The target is the flagellar FliJ protein from a Gemmatimonadota bacterium.

Target sequence: MKPFKFSLQRILDLRAAAERQQASALGDALQHEATQRRTSEAQAEQLEHVHEQVEQQTGTHPAAAGLHHAYRLTVDAAEARLEAVEDALREAEGRRAEEDQLFAEARMARRTLEKLRERREADHALETGREEQRDLDELTRPSPKDPDMERTA

Starting minibinder sequence: DSERLREYAAEFIRRVASGEYSREELDSSADLFERISRRLFEEAAELSRDDDGSYERRRRLIRAMNAFASMLLAVLVALDD

Here is the predicted structure of the unmutated complex.
């Protein structure tokens, strides 16, 4: 006559909500990381084009001192931009790794309480069954000298 | 301040485990901590739509949620006794 009631249901519900929220945050971080990776790849291609332009210039005309300086400034600028986008990608990767960790923790926290709930449901069912067996034993206790008294209790 | 809240939560959890609070105090604390935890979840969820400098504030809210959720768990376990 005692329905099972999980005393920790309130915190289990909160942990389930936190897990869903953290899954959404991880999805956002994955998308941001993917965007930064594309930006880094595009800038790496741009730097390659700058190097190819320099090779073509060298094969066309002997360079004057002013041309060498202008080329160096252009290459330096492209390299600085690549470094900046690579730094942004590393930051996005770190942020995504952190959201990964937070999601794993939230999932484990929810799963731990789910396992506890399952165990308590099983224990409650066993205890209810023992109470019913004791009650039946009292109601069916033989009054006369019945040979069937050797049944288990 | 998240450091101060974490220290408060740890001390509160120790006091609950030592049996320092009445059942009525534990019931009131459970209701309070659940409401606070839910509000913090809701506020953090709204910040996750902001993709600017709100990232650090969202993390502070998550830490606060975890502190209150830990205190709630301790109270509910004690009420189970």
């Amino acid at each position: 006559m005692k329905p099972f009631k999980f005393s920790l249901q309130r915190i289990l519900d909160l942990r389930a909500a936190a897990e869903r929220q953290q899954a959404s945050a991880l999805g956002d971080a994955l998308q941001h990381e993917a965007t930064q990776r594309r930006t880094s790849e595009a800038q790496a291609e741009q730097l390659e084009h700058v190097h190819e332009q320099v090779e073509q210039q060298t094969g066309t005309h002997p360079a004057a001192a002013g041309l060498h300086h202008a080329y160096r400034l252009t290459v330096d600028a492209a390299e600085a931009r690549l470094e900046a986008v690579e730094d942004a990608l590393r930051e996005a990767e770190g942020r995504r790794a952190e959201e990964d960790q937070l999601f794993a923790e939230a999932r484990m926290a929810r799963r731990t309480l789910e396992k506890l709930r399952e165990r308590r449901e099983a224990d409650h069912a066993l205890e209810t069954g023992r109470e019913e067996q004791r009650d039946l034993d009292e109601l069916t206790r033989p009054s006369p000298k019945d040979p069937d008294m050797e049944r288990t209790a | 301040d998240s450091e101060r809240l974490r220290e408060y939560a740890a001390e509160f959890i120790r006091r609950v485990a030592s049996g320092e609070y009445s059942r009525e105090e534990l019931d009131s604390s459970a209701d309070l901590f659940e409401r606070i935890s839910r509000r913090l979840f809701e506020e953090a969820a709204e910040l996750s739509r902001d993709d600017d400098g709100s990232y650090e504030r969202r993390r502070r809210l998550i830490r606060a949620m975890n502190a209150f959720a830990s205190m709630l768990l301790a109270v509910l376990v004690a009420l189970d006794d």

All structures and outcomes here are model predictions, so experiments could show something different.

## Trial 1: D50->N

Is D50->N likely to harm binding?

Result: No, it is predicted to help, and this design becomes the parent. The edit removes a negative charge from a binder loop. Neither side chain keeps steady contact with the target, so the contacts don't explain the gain.

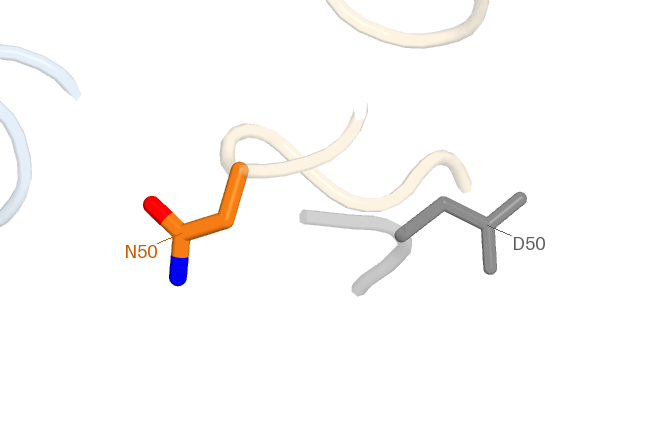
D50->N, with the old binder overlaid on the new pose and no target residue close enough to draw; close-ups show old side chains in gray, new ones in orange and target residues in blue. Each close-up shows one of several predicted models, with close polar atoms joined by dashes; the text follows the consensus of the predictions, so the two can differ.

## Trial 2: A30->R, D52->L, R59->K

After A30->R, D52->L and R59->K, how does predicted binding compare with the parent's?

Result: It is far worse, with no reliable pose. In the parent, A30 on helix 2 grazes the target's R10, while D52 and R59 on helix 3 form salt bridges with its R95 and E98. Leucine cannot make such a bridge, and a new arginine may repel R10, but the effects can't be separated.

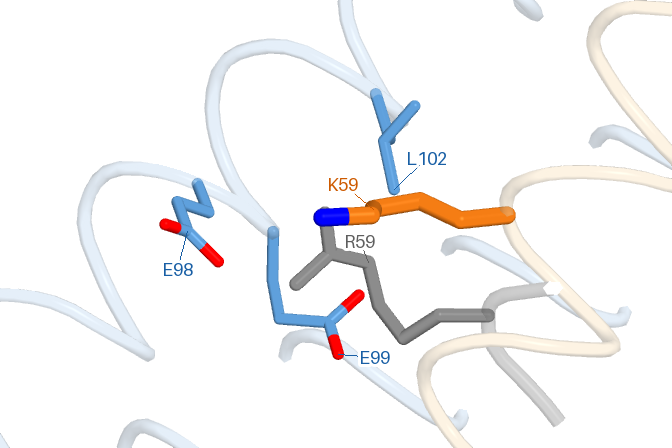
R59->K beside the target's E98, E99 and L102.

## Trial 3: Y55->R

What happens to predicted affinity with Y55->R?

Result: It falls. On helix 3, Y55 rests against the target's R95 and hydrogen-bonds to its E98. Arginine still touches R95, but loses the hydrogen bond and brings like charges together. That probably outweighs a new contact between binder R59 and target L102.

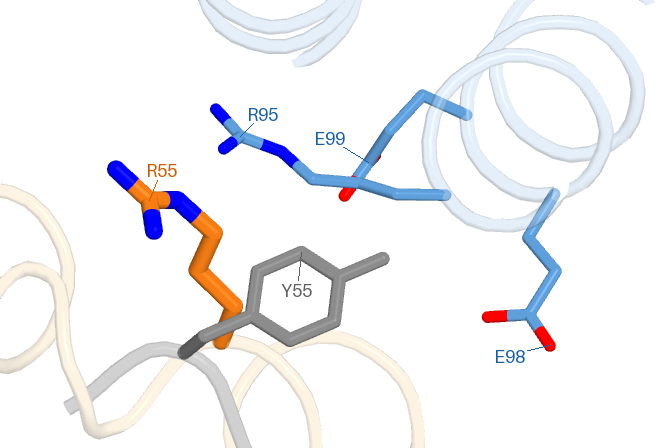
Y55->R with the target's R95, E98 and E99.

## Trial 4: E34->W, A45->F, I62->Q

Are E34->W, A45->F and I62->Q predicted to be tolerated without loss of affinity?

Result: No, modelled affinity drops sharply and the pose becomes uncertain. Tryptophan cannot replace the salt bridge from E34, on helix 2, to the target's R10. Binder A45 and I62 only brush target Q21, so a bulky ring or a polar amide may also fit poorly there.

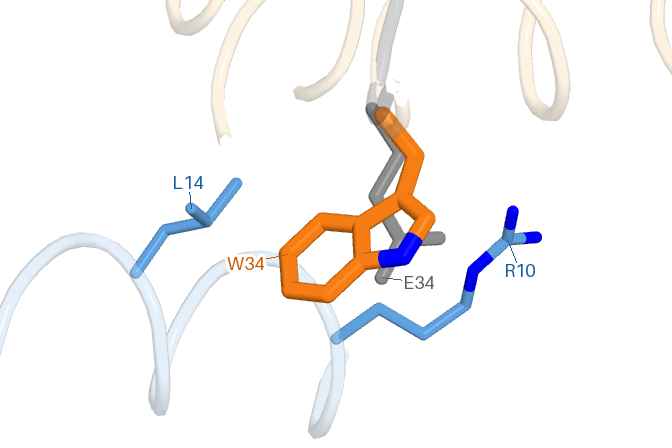
E34->W near the target's R10 and L14, with the variant overlaid on the parent's pose.

## Trial 5: L76->I

Is L76->I likely to harm binding?

Result: Yes, it is predicted to be very harmful, leaving no dependable pose. Late in helix 3, L76 nestles against the target's L8 and I11. Isoleucine is just as hydrophobic but branches nearer the backbone, which suggests that shape matters here.

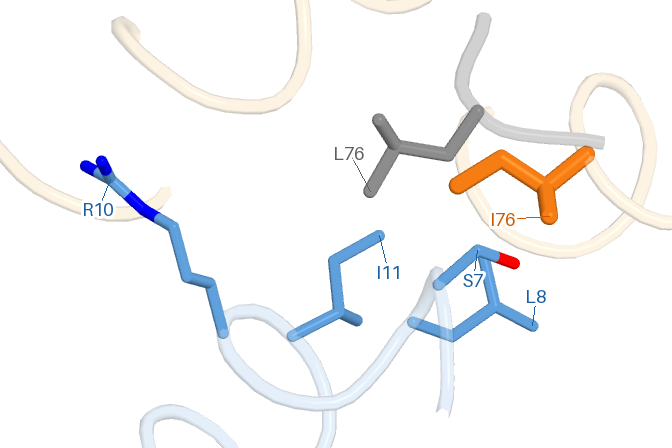
L76->I among the target's S7, L8, R10 and I11.

## Trial 6: A30->E

Following A30->E, how does predicted binding compare with the parent's?

Result: It is worse. Glutamate turns a glancing contact with the target's R10 into a salt bridge, but the binder shifts. Its D31 loses a bridge to that same arginine, its E34 stops packing there, and its F41 slides from target A18 toward D13 and L14. The new bridge seems to come at the expense of existing contacts.

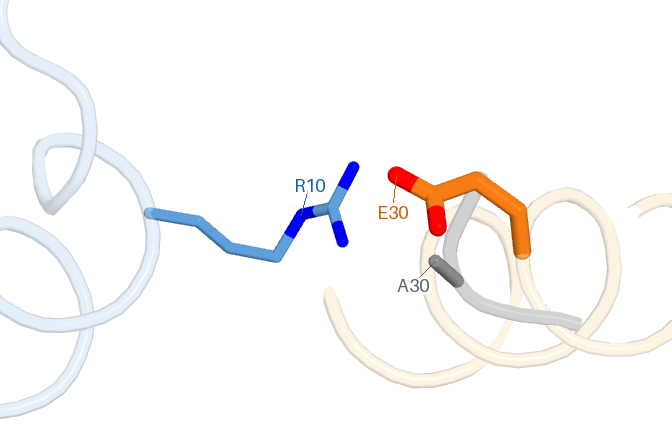
A30->E and the target's R10, with the old binder overlaid on the new pose.

## Trial 7: V77->W

What happens to predicted affinity with V77->W?

Result: It holds about steady, and the parent stays. Near the end of helix 3, tryptophan keeps valine's contact with the target's L8 and also reaches its L116. There appears to be room for bulk, but little reward for it.

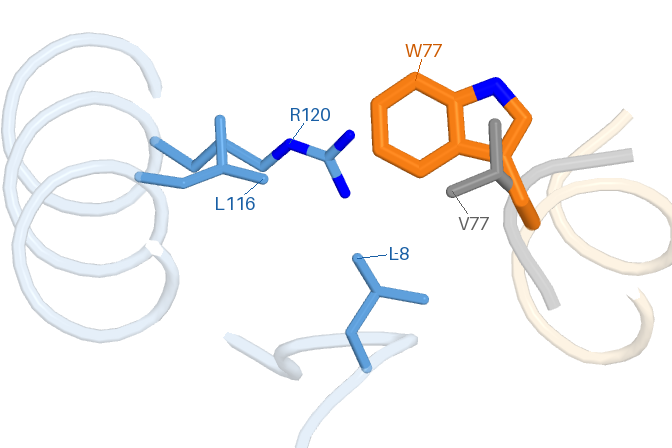
V77->W with the target's L8, L116 and R120.

## Trial 8: A30->I

Is A30->I predicted to be tolerated?

Result: No, much of the computed affinity is lost. Isoleucine gives up alanine's light touch on target R10 and finds no steady partner, while binder L73 loses contact with target I11. Every larger residue tried here accompanies a loss, hinting that a small one fits best.

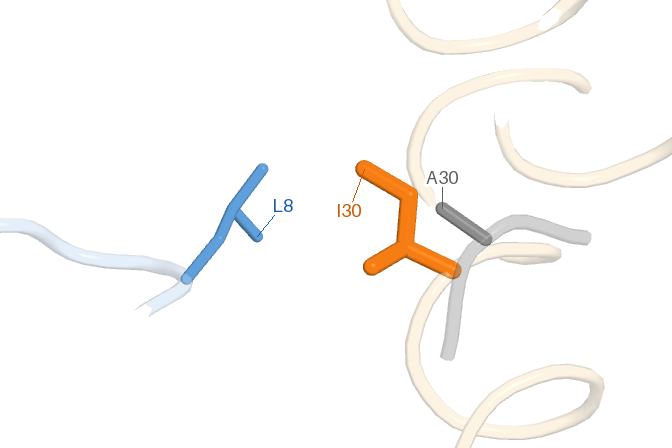
A30->I and the target's L8, with the old binder overlaid on the new pose.

## Trial 9: R49->K, L72->I, L73->M

Are R49->K, L72->I and L73->M likely to harm binding?

Result: Yes, the predicted harm is large, and the binder can't be placed reliably. In the parent, loop residue R49 lies against the target's A25 and forms a salt bridge with its D28. On helix 3, L72 meets target I11, and L73 meets both L8 and I11. The edits preserve charge and hydrophobicity, so altered shape or reach may be responsible.

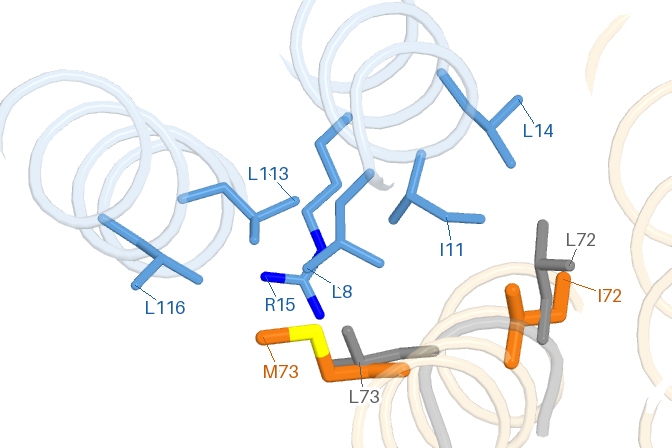
L72->I and L73->M near the target's L8, I11, L14 and L113.

## Trial 10: Y55->R, N66->L, A69->S

After Y55->R, N66->L and A69->S, how does predicted binding compare with the parent's?

Result: It is far better, and all three edits carry forward into the new parent. In the middle of helix 3, N66 has no steady partner, whereas leucine lies against the target's E105 and A106. Even a charged residue like glutamate offers carbon atoms to pack against. Binder A69 only skims target I11, but serine hydrogen-bonds with target R15, including through the backbone.

Binder R55 again trades tyrosine's hydrogen bond to target E98 for a like-charge contact with R95. Since that edit is unfavorable alone, the gain probably comes from one or both of the others. Elsewhere, binder R49 gains a hydrogen bond to target S24, while binder D31 loses its bridge to target R10.

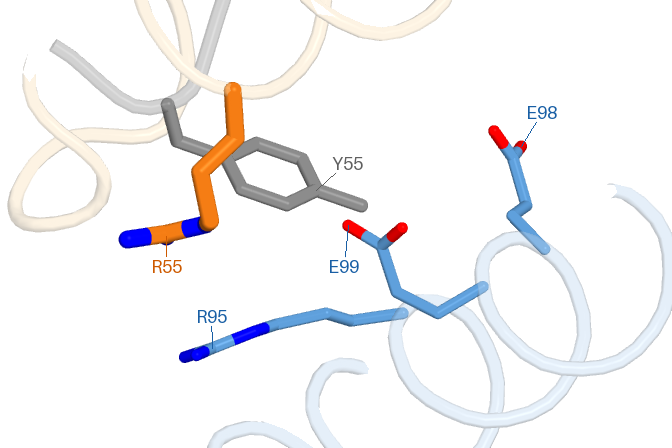
Y55->R beside the target's R95, E98 and E99.

## Trial 11: D27->G, A44->V, I62->V

What happens to predicted affinity with D27->G, A44->V and I62->V?

Result: It falls. Position 27 stays clear of the target, 44 still grazes its Q21, and 62 still meets its L102. The losses lie elsewhere: binder R49 lets go of target S24 and D28, and binder R63 of target E105. Glycine and valine are weaker helix formers, which may unsettle the binder.

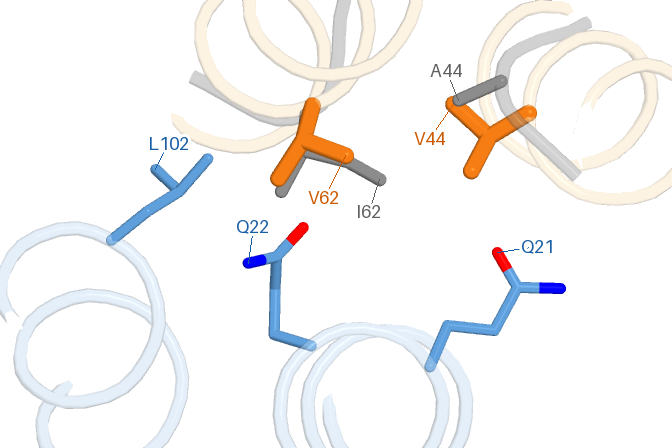
I62->V and A44->V with the target's Q21, Q22 and L102.

## Trial 12: E34->F, R49->S, L66->N

Are E34->F, R49->S and L66->N predicted to be tolerated?

Result: No, modelled affinity falls steeply. Phenylalanine packs against the target's R10 and I11 but sacrifices the salt bridge to R10. Serine loses arginine's hold on target S24, A25 and D28. Asparagine swaps leucine's packing for a hydrogen bond to target E105, and binder R63 loses its bridge to that glutamate. Any of these could contribute.

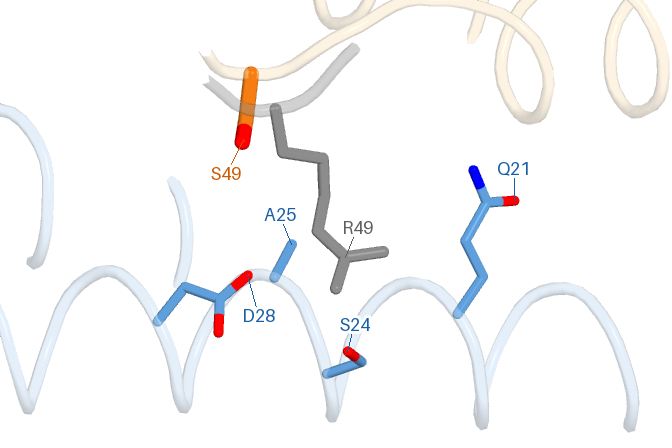
R49->S near the target's Q21, S24, A25 and D28.

## Trial 13: S69->A

Is S69->A likely to harm binding?

Result: Yes, the predicted loss is large. Without the hydroxyl, position 69 loses its hydrogen bonding to the target's R15 and only skims R15 and I11. Binder S70 bonds to R15 instead, but binder R49 loses target S24 and D28, and binder L66 slips off target E105. This lone reversal suggests that S69 helps seat the whole binder.

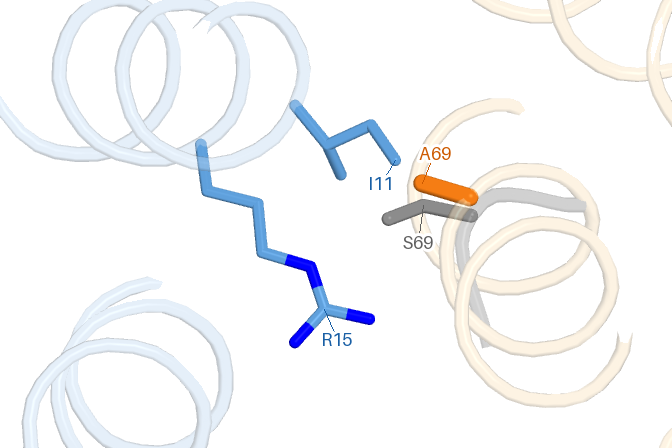
S69->A with the target's I11 and R15.

## Trial 14: A44->E, R59->E, R63->K

Following A44->E, R59->E and R63->K, how does predicted binding compare with the parent's?

Result: It is far worse, and no trustworthy pose emerges. Binder R59 and R63 both lean on the target's L102 and form salt bridges with its E99 and E105, respectively. Glutamate at 59 would likely be repelled by this acidic patch, though the shorter lysine at 63 or the added charge near target Q21 may also matter.

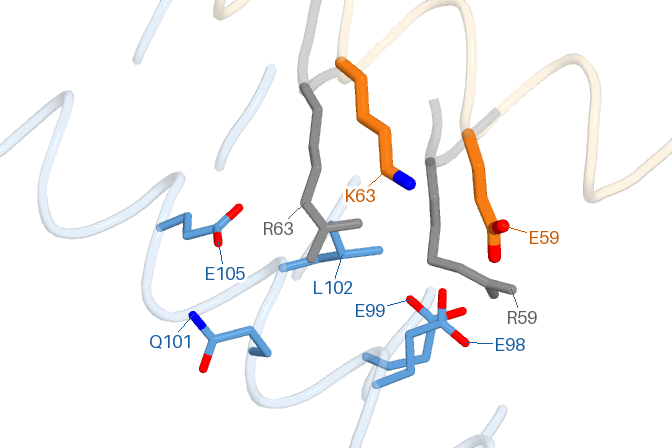
R59->E and R63->K facing the target's E98, E99, L102 and E105.

## Trial 15: E34->G, R59->W, L66->D

What happens to predicted affinity with E34->G, R59->W and L66->D?

Result: It plunges, and the pose is uncertain. Glycine and tryptophan cannot make the parent's salt bridges to target R10 and E99. Aspartate puts a negative charge where leucine rests on target E105. Each is a plausible cause.

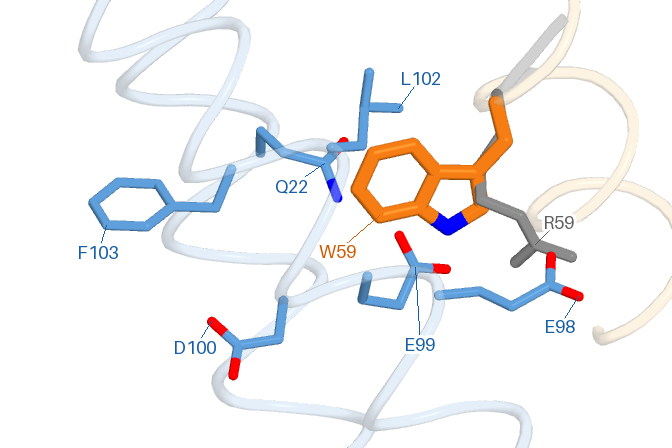
R59->W near the target's E98, E99 and L102, with the variant overlaid on the parent's pose.

## Trial 16: R55->D, R59->L, L73->D

Are R55->D, R59->L and L73->D predicted to be tolerated?

Result: No, computed affinity drops heavily, with no convincing pose. Aspartate at 55 could in principle attract the target's R95. However, leucine at 59 cannot bridge to target E99, and aspartate at 73 puts a charge where leucine meets the target's hydrophobic L113. These costs may mask any benefit.

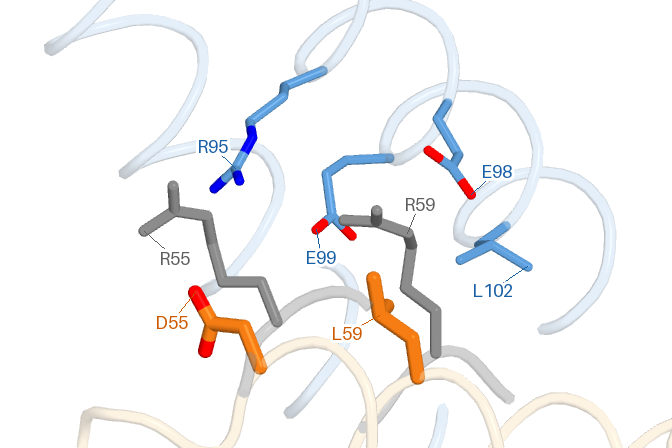
R59->L and R55->D with the target's R95, E98, E99 and L102.

## What the target wants

The best design comes from trial 10 and carries D50->N, Y55->R, N66->L and A69->S. It is predicted to bind far better than the starting design, with a confidently modelled interface.

Final sequence: DSERLREYAAEFIRRVASGEYSREELDSSADLFERISRRLFEEAAELSRNDDGSRERRRRLIRAMLAFSSMLLAVLVALDD

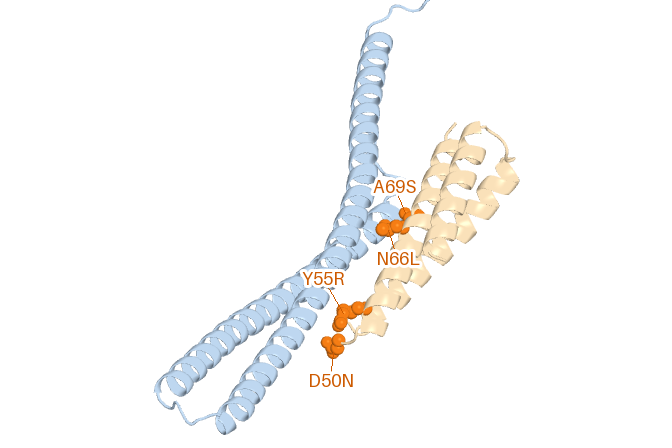
The final complex, with the target in pale blue, the binder in pale orange and side chains that differ from the start as orange spheres.

The predictions favor hydrophobic side chains through much of the interface. Binder L72, L73 and L76 meet the target's I11, L113 and L8, respectively, and binder F41 and M65 cover its L14. Binder I62 lies on target L102, and L66 on target E105 and A106. Among these, a small hydrogen-bonding serine at 69, facing target R15, has the clearest support from a single edit.

Around them, the predictions favor complementary charges: binder R49 for target D28, R58 and R59 for E99, R63 for E105, E34 for R10, and D80 for R120. These pairings rest on modelled contacts and combined edits, since none is tested alone. Asparagine is favored over aspartate at binder position 50, for reasons the contacts don't reveal.

The same predictions argue against enlarging binder A30, swapping L76 for isoleucine, or removing the hydroxyl of S69. Extra bulk at 77 brings no clear gain, and R55, which faces the target's R95, is probably a passenger rather than a feature to copy.